Researcher: How does a binder grip a surface where greasy side chains lie among acidic ones? The target is acyl carrier protein from the Agrobacterium tumefaciens complex, and the binder is a 72-residue minibinder.

Target: MADNNVFERIKNTMVNCQQFPADLITADATIEILGGDSLDDIELSLLLEEEFNIDIHDGTFDVNTPISDIAKAIEGIIANG

Starting binder: PSDEEVSAEIRALLRILLRFRRGELSREEMEEILEEAERFQEEVEQEGVDEDLSEALSKLIPKIKRHLEAAQ

The two are predicted to dock like this:
């Protein structure tokens, strides 16, 4: 339930700002599987910092991180903020 | 430029592009940033940096151009 709210906001960011195909953004998807690269990864981290008003340190996630794990990382940062 | 300087510049350019997409920069301001980014890219190509950073910068420049064309 909590993962779903953060997950959906990440998904919307990826669709609306990075034009990733919404149909393919599942919990197990990764930037690499979706056809993205390191630039898309850097861009997503910056977009998510603004979306959630948080600081995301380098290496928190990468092109191989499942979207669900990105959501968990963001939830953790918010909880500790 | 060092790898760290190139990485920092890529992040800075992406943040500026995001501001442009939100309407927080004029087209003219973003065009000036693009020119500066192109000069930076030439410098990077001459001096050489990590291959992943060079590739990221080479993809970022066309991305900025596409957004400028779309914004009209």
């Amino acid at each position: 339930m909590a993962d779903n709210n953060v997950f959906e906001r990440i998904k919307n960011t990826m669709v609306n700002c990075q034009q990733f195909p919404a149909d393919l953004i599942t919990a197990d998807a990764t930037i690499e599987i979706l056809g993205g690269d390191s630039l898309d990864d850097i861009e997503l981290s910056l977009l998510l910092e603004e979306e959630f008003n948080i600081d995301i340190h380098d290496g928190t996630f990468d092109v191989n991180t499942p979207i669900s794990d990105i959501a968990k990382a963001i939830e953790g940062i918010i909880a500790n903020g | 430029p060092s790898d760290e300087e190139v990485s920092a510049e890529i992040r800075a350019l992406l943040r500026i592009l995001l501001r442009f997409r939100r309407g927080e920069l004029s087209r003219e301001e973003m065009e000036e940033i693009l020119e500066e980014a192109e000069r930076f890219q030439e410098e990077v190509e001459q001096e050489g940096v990590d291959e992943d950073l060079s590739e990221a910068l080479s993809k970022l420049i066309p991305k900025i151009k596409r957004h400028l064309e779309a914004a009209q």

Modeller: The starting design covers the target's Leu39, Ile42, Leu46 and Leu47 with leucines and meets the surrounding acids with arginines and lysines. All structures and outcomes here are computed predictions, with no experimental measurement behind them. Substitutions are always in the binder, and the partners they touch belong to the target.

Researcher: What about leucine 60 to phenylalanine with lysine 63 to arginine? In helix 3, Leu60 rests on Leu39 and Lys63 pairs with Glu43.

Modeller: The mutant ranks lower. Phe60 keeps Leu39, while Arg63 keeps Glu43 and adds Asp40 and Leu39, so the contacts leave the loss unexplained.

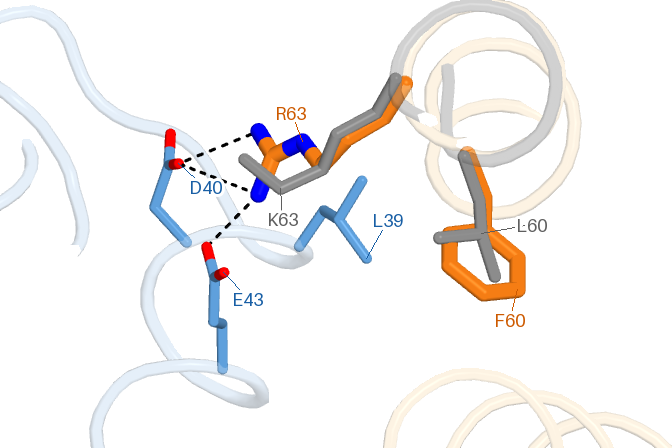
Leucine 60 to phenylalanine and lysine 63 to arginine, with old side chains gray, new ones orange, and target Leu39, Asp40 and Glu43 blue. Throughout, dashed lines are the polar contacts of just the one model drawn; only those that persist from model to model count as bonds in the text.

Researcher: And leucine 14 to glutamine with leucine 60 to histidine? Both touch Leu39, and Leu14, in helix 1, also covers Ile42, Glu43 and Leu46.

Modeller: A large predicted loss, with no reliable binding arrangement. Polar groups are probably costly to bury on this greasy patch.

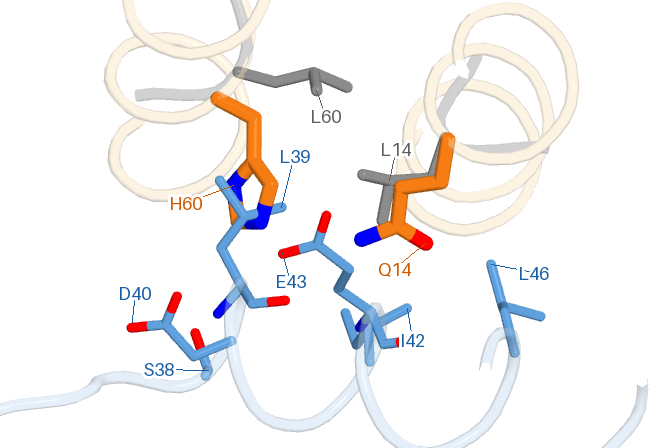
Leucine 14 to glutamine and leucine 60 to histidine, laid onto the earlier pose near target Leu39, Ile42 and Leu46.

Researcher: Alanine 56 to glutamine? The alanine, in helix 3, only grazes Ser38 and Leu39.

Modeller: This ranks higher and becomes the incumbent, the design to beat. Gln56 hydrogen-bonds to Ser38, apparently supplying reach and polarity that alanine lacks.

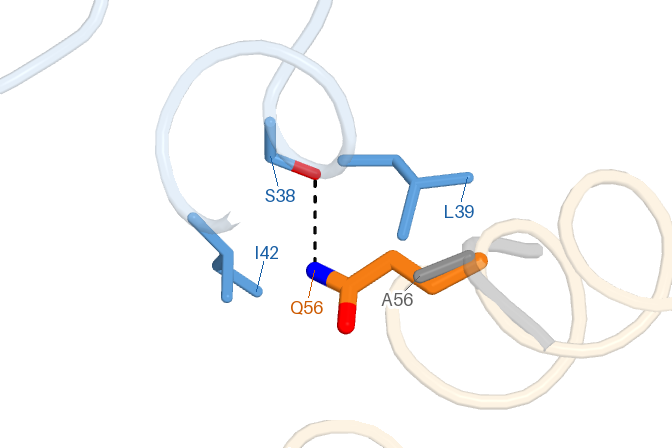
Alanine 56 to glutamine, with target Ser38, Leu39 and Ile42.

Researcher: Leucine 14 to methionine with leucine 18 to isoleucine? Leu14 now contacts Leu39, Ile42 and Leu46, and Leu18 meets Leu47.

Modeller: The pair is expected to enhance affinity, and both are kept. Met14 adds Glu43, and Ile18 spans Glu43, Leu46 and Leu47. The binder's Arg11 also leaves Ile42 and gains a salt bridge to Glu49. The nonpolar surfaces may fit more closely, though neither substitution can take sole credit.

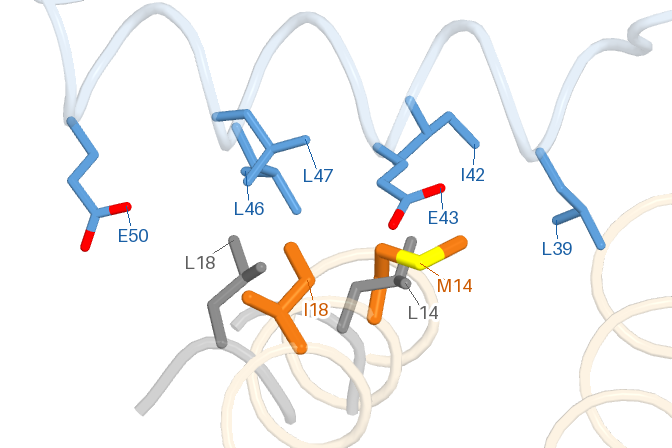
Leucine 14 to methionine and leucine 18 to isoleucine, with target Leu39, Glu43, Leu46 and Leu47.

Researcher: Arginine 11 to phenylalanine, glutamine 56 to serine and leucine 60 to valine? Arg11 pairs with Glu49 and Asp58, Gln56 now leans on Ser38, and Leu60 on Leu39.

Modeller: That scores below the incumbent. Phe11 lies against Ile42, Leu46 and Asp58, Ser56 hydrogen-bonds to Ser38, and Val60 retains Leu39. The binder's Met14 loses Leu46. The new packing may not repay the missing salt bridges.

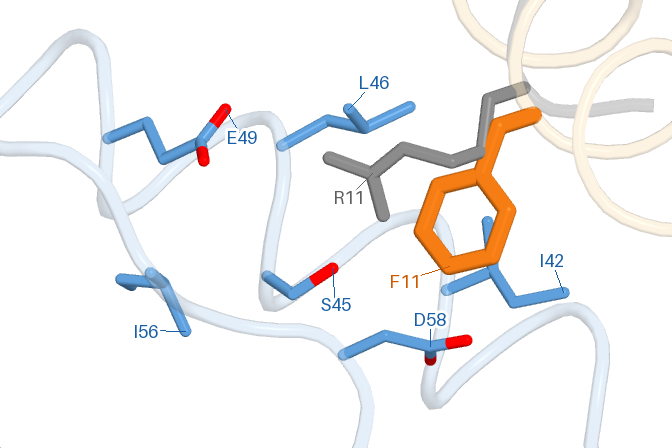
Arginine 11 to phenylalanine, with target Ile42, Leu46, Glu49 and Asp58.

Researcher: Serine 7 to aspartate, methionine 14 to proline and arginine 22 to methionine? Along helix 1, Ser7 brushes Asp58, Met14 covers the greasy patch and Arg22 pairs with Glu50.

Modeller: It ranks far lower, and its placement is uncertain. Proline probably disrupts the helix, while the other substitutions make the binder more negative opposite an acidic surface.

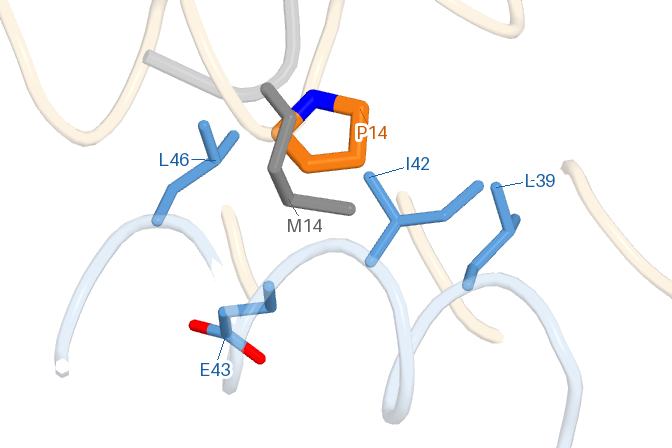
Methionine 14 to proline, with target Leu39, Ile42, Glu43 and Leu46.

Researcher: Serine 7 to glutamine, arginine 21 to lysine and glutamate 45 to glutamine? Ser7 skims Asp58. Arg21 pairs with Glu43 and hydrogen-bonds to Gln19 and the Cys17 backbone. Glu45, in helix 2, has no lasting partner.

Modeller: A predicted gain, so all three carry forward. Gln7 hydrogen-bonds to Asp58, Lys21 keeps only the Glu43 salt bridge, and Gln45 stays unpaired. Either the new bond or the reduced negative charge could help.

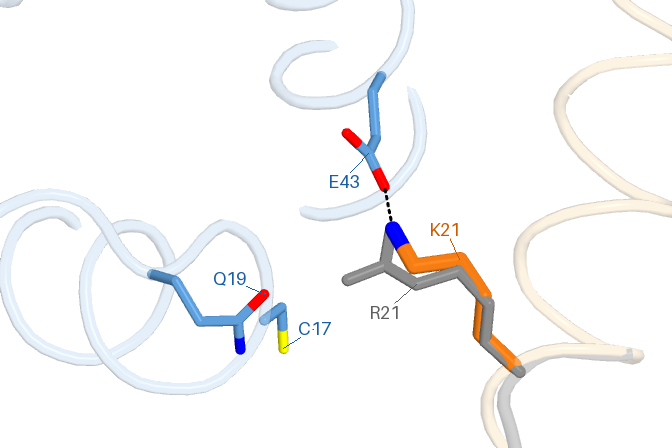
Arginine 21 to lysine, with target Cys17, Gln19 and Glu43.

Researcher: Arginine 22 to histidine with glutamine 56 to leucine? Their present partners are Glu50 and Ser38, respectively.

Modeller: These are expected to reduce affinity. Leu56 touches Ser38 and Leu39, but His22 holds nothing steadily. Being shorter and mostly neutral, histidine is probably a poor partner for Glu50.

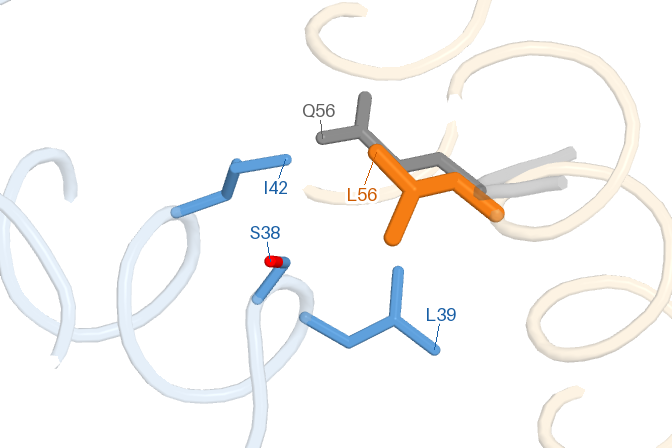
Glutamine 56 to leucine, with target Ser38, Leu39 and Ile42.

Researcher: Serine 2 to asparagine? This loop residue has no regular contact with the target.

Modeller: It ranks about level, and Ser2 stays. Asparagine finds no partner either, which likely explains the indifference.

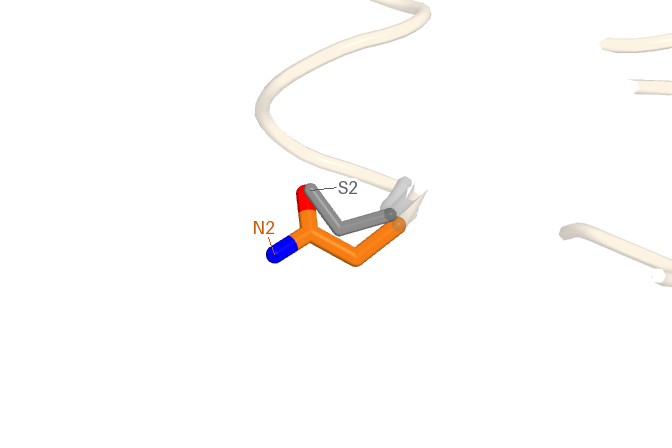
Serine 2 to asparagine, with no target residue near enough to draw.

Researcher: Glutamine 7 to leucine, arginine 22 to glycine and glutamine 56 to isoleucine? The originals engage Asp58, Glu50 and Ser38, in that order.

Modeller: The mutant scores far below the incumbent. Leu7 touches Asp58 without a hydrogen bond, Gly22 loses Glu50, and Ile56 meets Ser38 and Ile42. Lost polar pairings probably contribute, and glycine may loosen the helix.

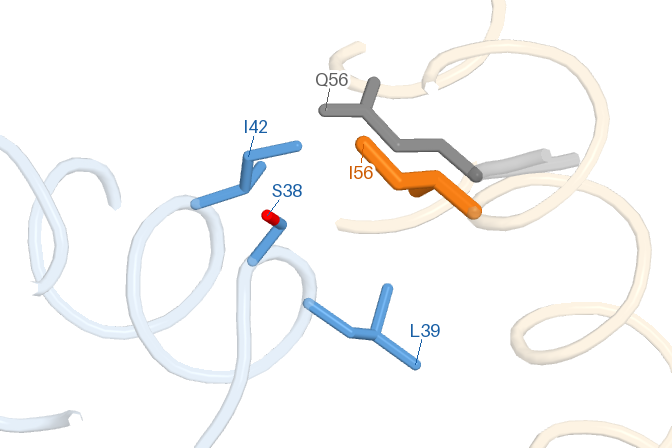
Glutamine 56 to isoleucine, with target Ser38, Leu39 and Ile42.

Researcher: Arginine 15 to valine, isoleucine 18 to tyrosine and arginine 22 to asparagine? Arg15 lies across Leu46 and pairs with Glu49, Ile18 covers Glu43, Leu46 and Leu47, and Arg22 holds Glu50.

Modeller: The predicted loss is large, and no dependable complex emerges. Removing the positive charges plausibly hurts, and tyrosine may be too bulky.

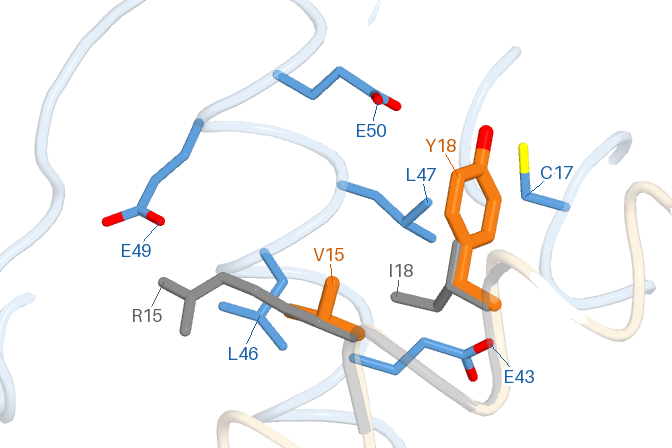
Arginine 15 to valine and isoleucine 18 to tyrosine, laid onto the earlier pose near target Leu46, Leu47 and Glu49.

Researcher: Arginine 11 to alanine, methionine 14 to leucine and leucine 60 to alanine? Arg11 pairs with Glu49, and the other two share Leu39, with Met14 extending to Leu46.

Modeller: This ranks much lower, without a trustworthy docking position. Leucine serves at 14 in the starting design, so suspicion falls more on the alanines, which strip away charge and nonpolar bulk.

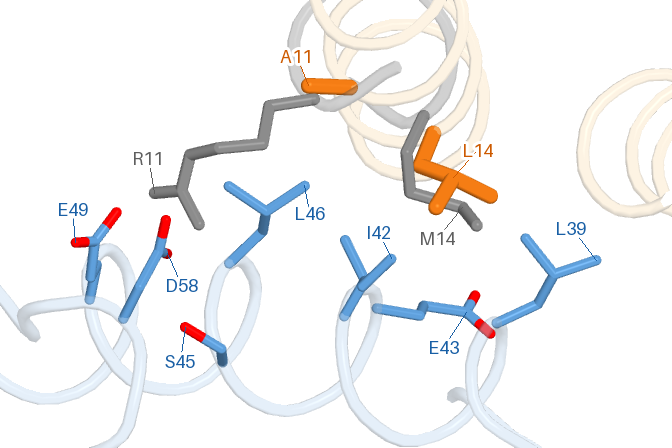
Arginine 11 to alanine and methionine 14 to leucine, with target Leu39, Leu46 and Glu49.

Researcher: Isoleucine 18 to phenylalanine with leucine 60 to phenylalanine? They sit at opposite ends of the patch, by Leu47 and Leu39.

Modeller: Affinity is expected to fall sharply, and the binding geometry is unresolved. Rings may crowd these sites, though neither appears alone in any mutant.

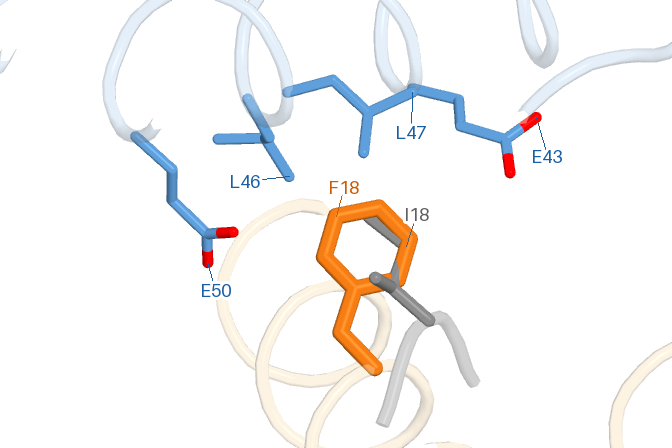
Isoleucine 18 to phenylalanine, with target Glu43, Leu46 and Leu47.

Researcher: Arginine 11 to methionine with glutamine 56 to glycine? Their current contacts are Glu49 and Ser38.

Modeller: A predicted loss. Met11 settles on Ile42 and Leu46, Gly56 scarcely reaches Leu39, and the binder's Lys21 gains a hydrogen bond to the Cys17 backbone. These apparently cannot replace the salt bridge and the Ser38 contact.

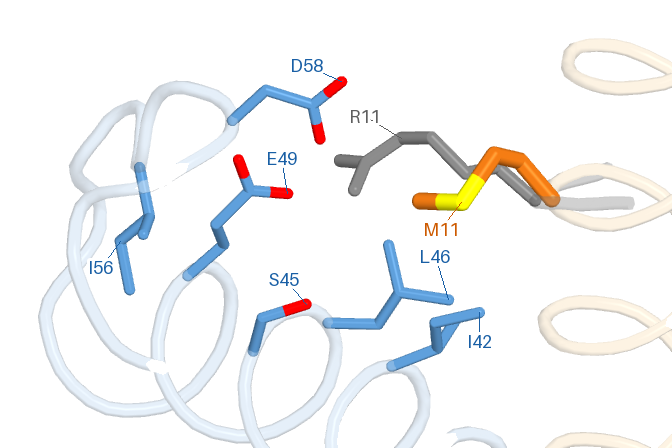
Arginine 11 to methionine, with target Ile42, Leu46 and Glu49.

Researcher: Isoleucine 18 to valine with arginine 22 to methionine? Ile18 spans Glu43, Leu46 and Leu47, beside Arg22's salt bridge to Glu50.

Modeller: It scores well below the incumbent, a large drop. Val18 retains only Leu47, and Met22 just brushes Leu47 and Glu50. The binder's Gln7 loses its Asp58 bond, although Lys21 gains the Cys17 backbone. Thinner packing and lost charge could both matter.

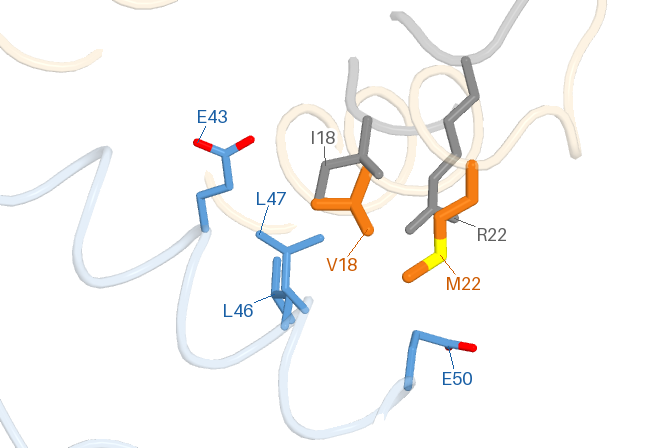
Isoleucine 18 to valine and arginine 22 to methionine, with target Leu46, Leu47 and Glu50.

Researcher: Glutamate 4 to alanine? It sits early in helix 1, without a steady partner.

Modeller: The ranking is essentially unchanged, and Glu4 remains. Ala4 is equally detached, suggesting that removing an acid does not automatically help.

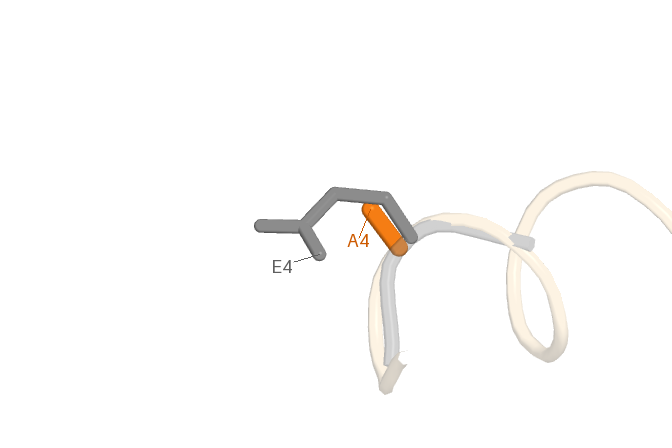
Glutamate 4 to alanine, with no target residue within drawing range.

Researcher: Glutamine 7 to leucine, arginine 11 to glutamate and lysine 59 to glycine? Gln7 bonds to Asp58, Arg11 pairs with Glu49, and Lys59, in helix 3, rests on Leu39.

Modeller: Here the ranking is far lower. Only faint contacts survive: Leu7 with Asp58, Glu11 with Leu46 and Asp58, and Gly59 with Leu39. Reversing the charge beside the target's acids probably adds repulsion to the lost interactions.

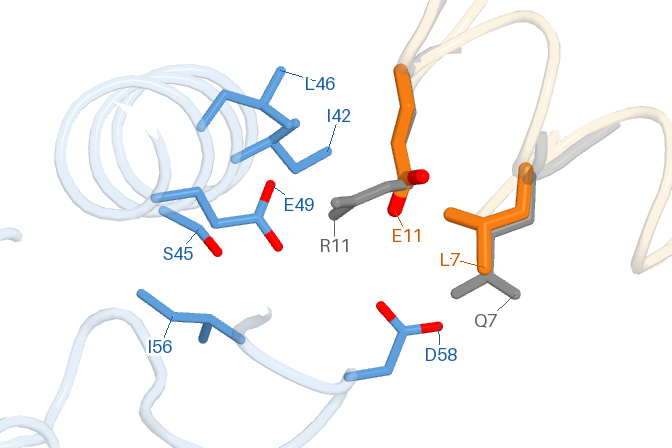
Glutamine 7 to leucine and arginine 11 to glutamate, with target Leu46, Glu49 and Asp58.

Researcher: Which design stands best overall?

Modeller: The one carrying Gln7, Met14, Ile18, Lys21, Gln45 and Gln56. It ranks far higher than the start, with a confidently predicted interface.

Final binder: PSDEEVQAEIRALMRILIRFKRGELSREEMEEILEEAERFQEEVQQEGVDEDLSEQLSKLIPKIKRHLEAAQ

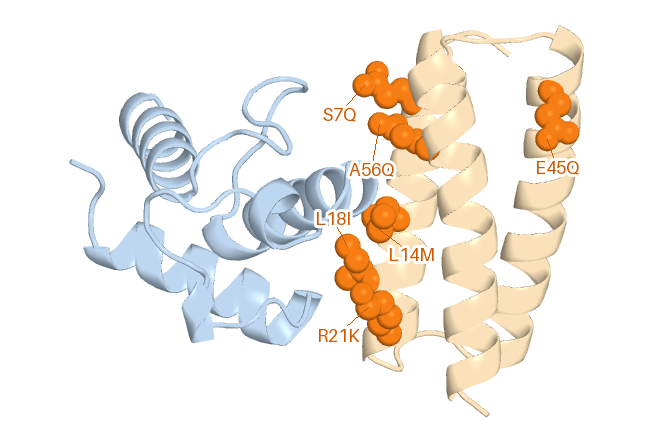
The final complex, with target pale blue, binder pale orange and side chains that differ from the start as orange spheres.

Researcher: What does this target want from a binder?

Modeller: The predictions favor flexible or branched nonpolar side chains in the centre: the binder's Met14, Ile18 and Leu60 over the target's Leu39, Ile42, Leu46 and Leu47, with the stem of binder Lys59 also on Leu39. Around them, they favor positive charge, with binder Arg11 and Arg15 facing Glu49, Lys21 facing Glu43 and Arg22 facing Glu50. Glutamines at binder positions 7 and 56 reach the target's Asp58 and Ser38.

They disfavor mutants that put rings or smaller side chains at binder positions 18 and 60, glutamine or proline at 14, or glycine in the contacting helices, and those that give up the interface arginines. Most of those warnings come from combined substitutions, so the blame at any single position remains an inference.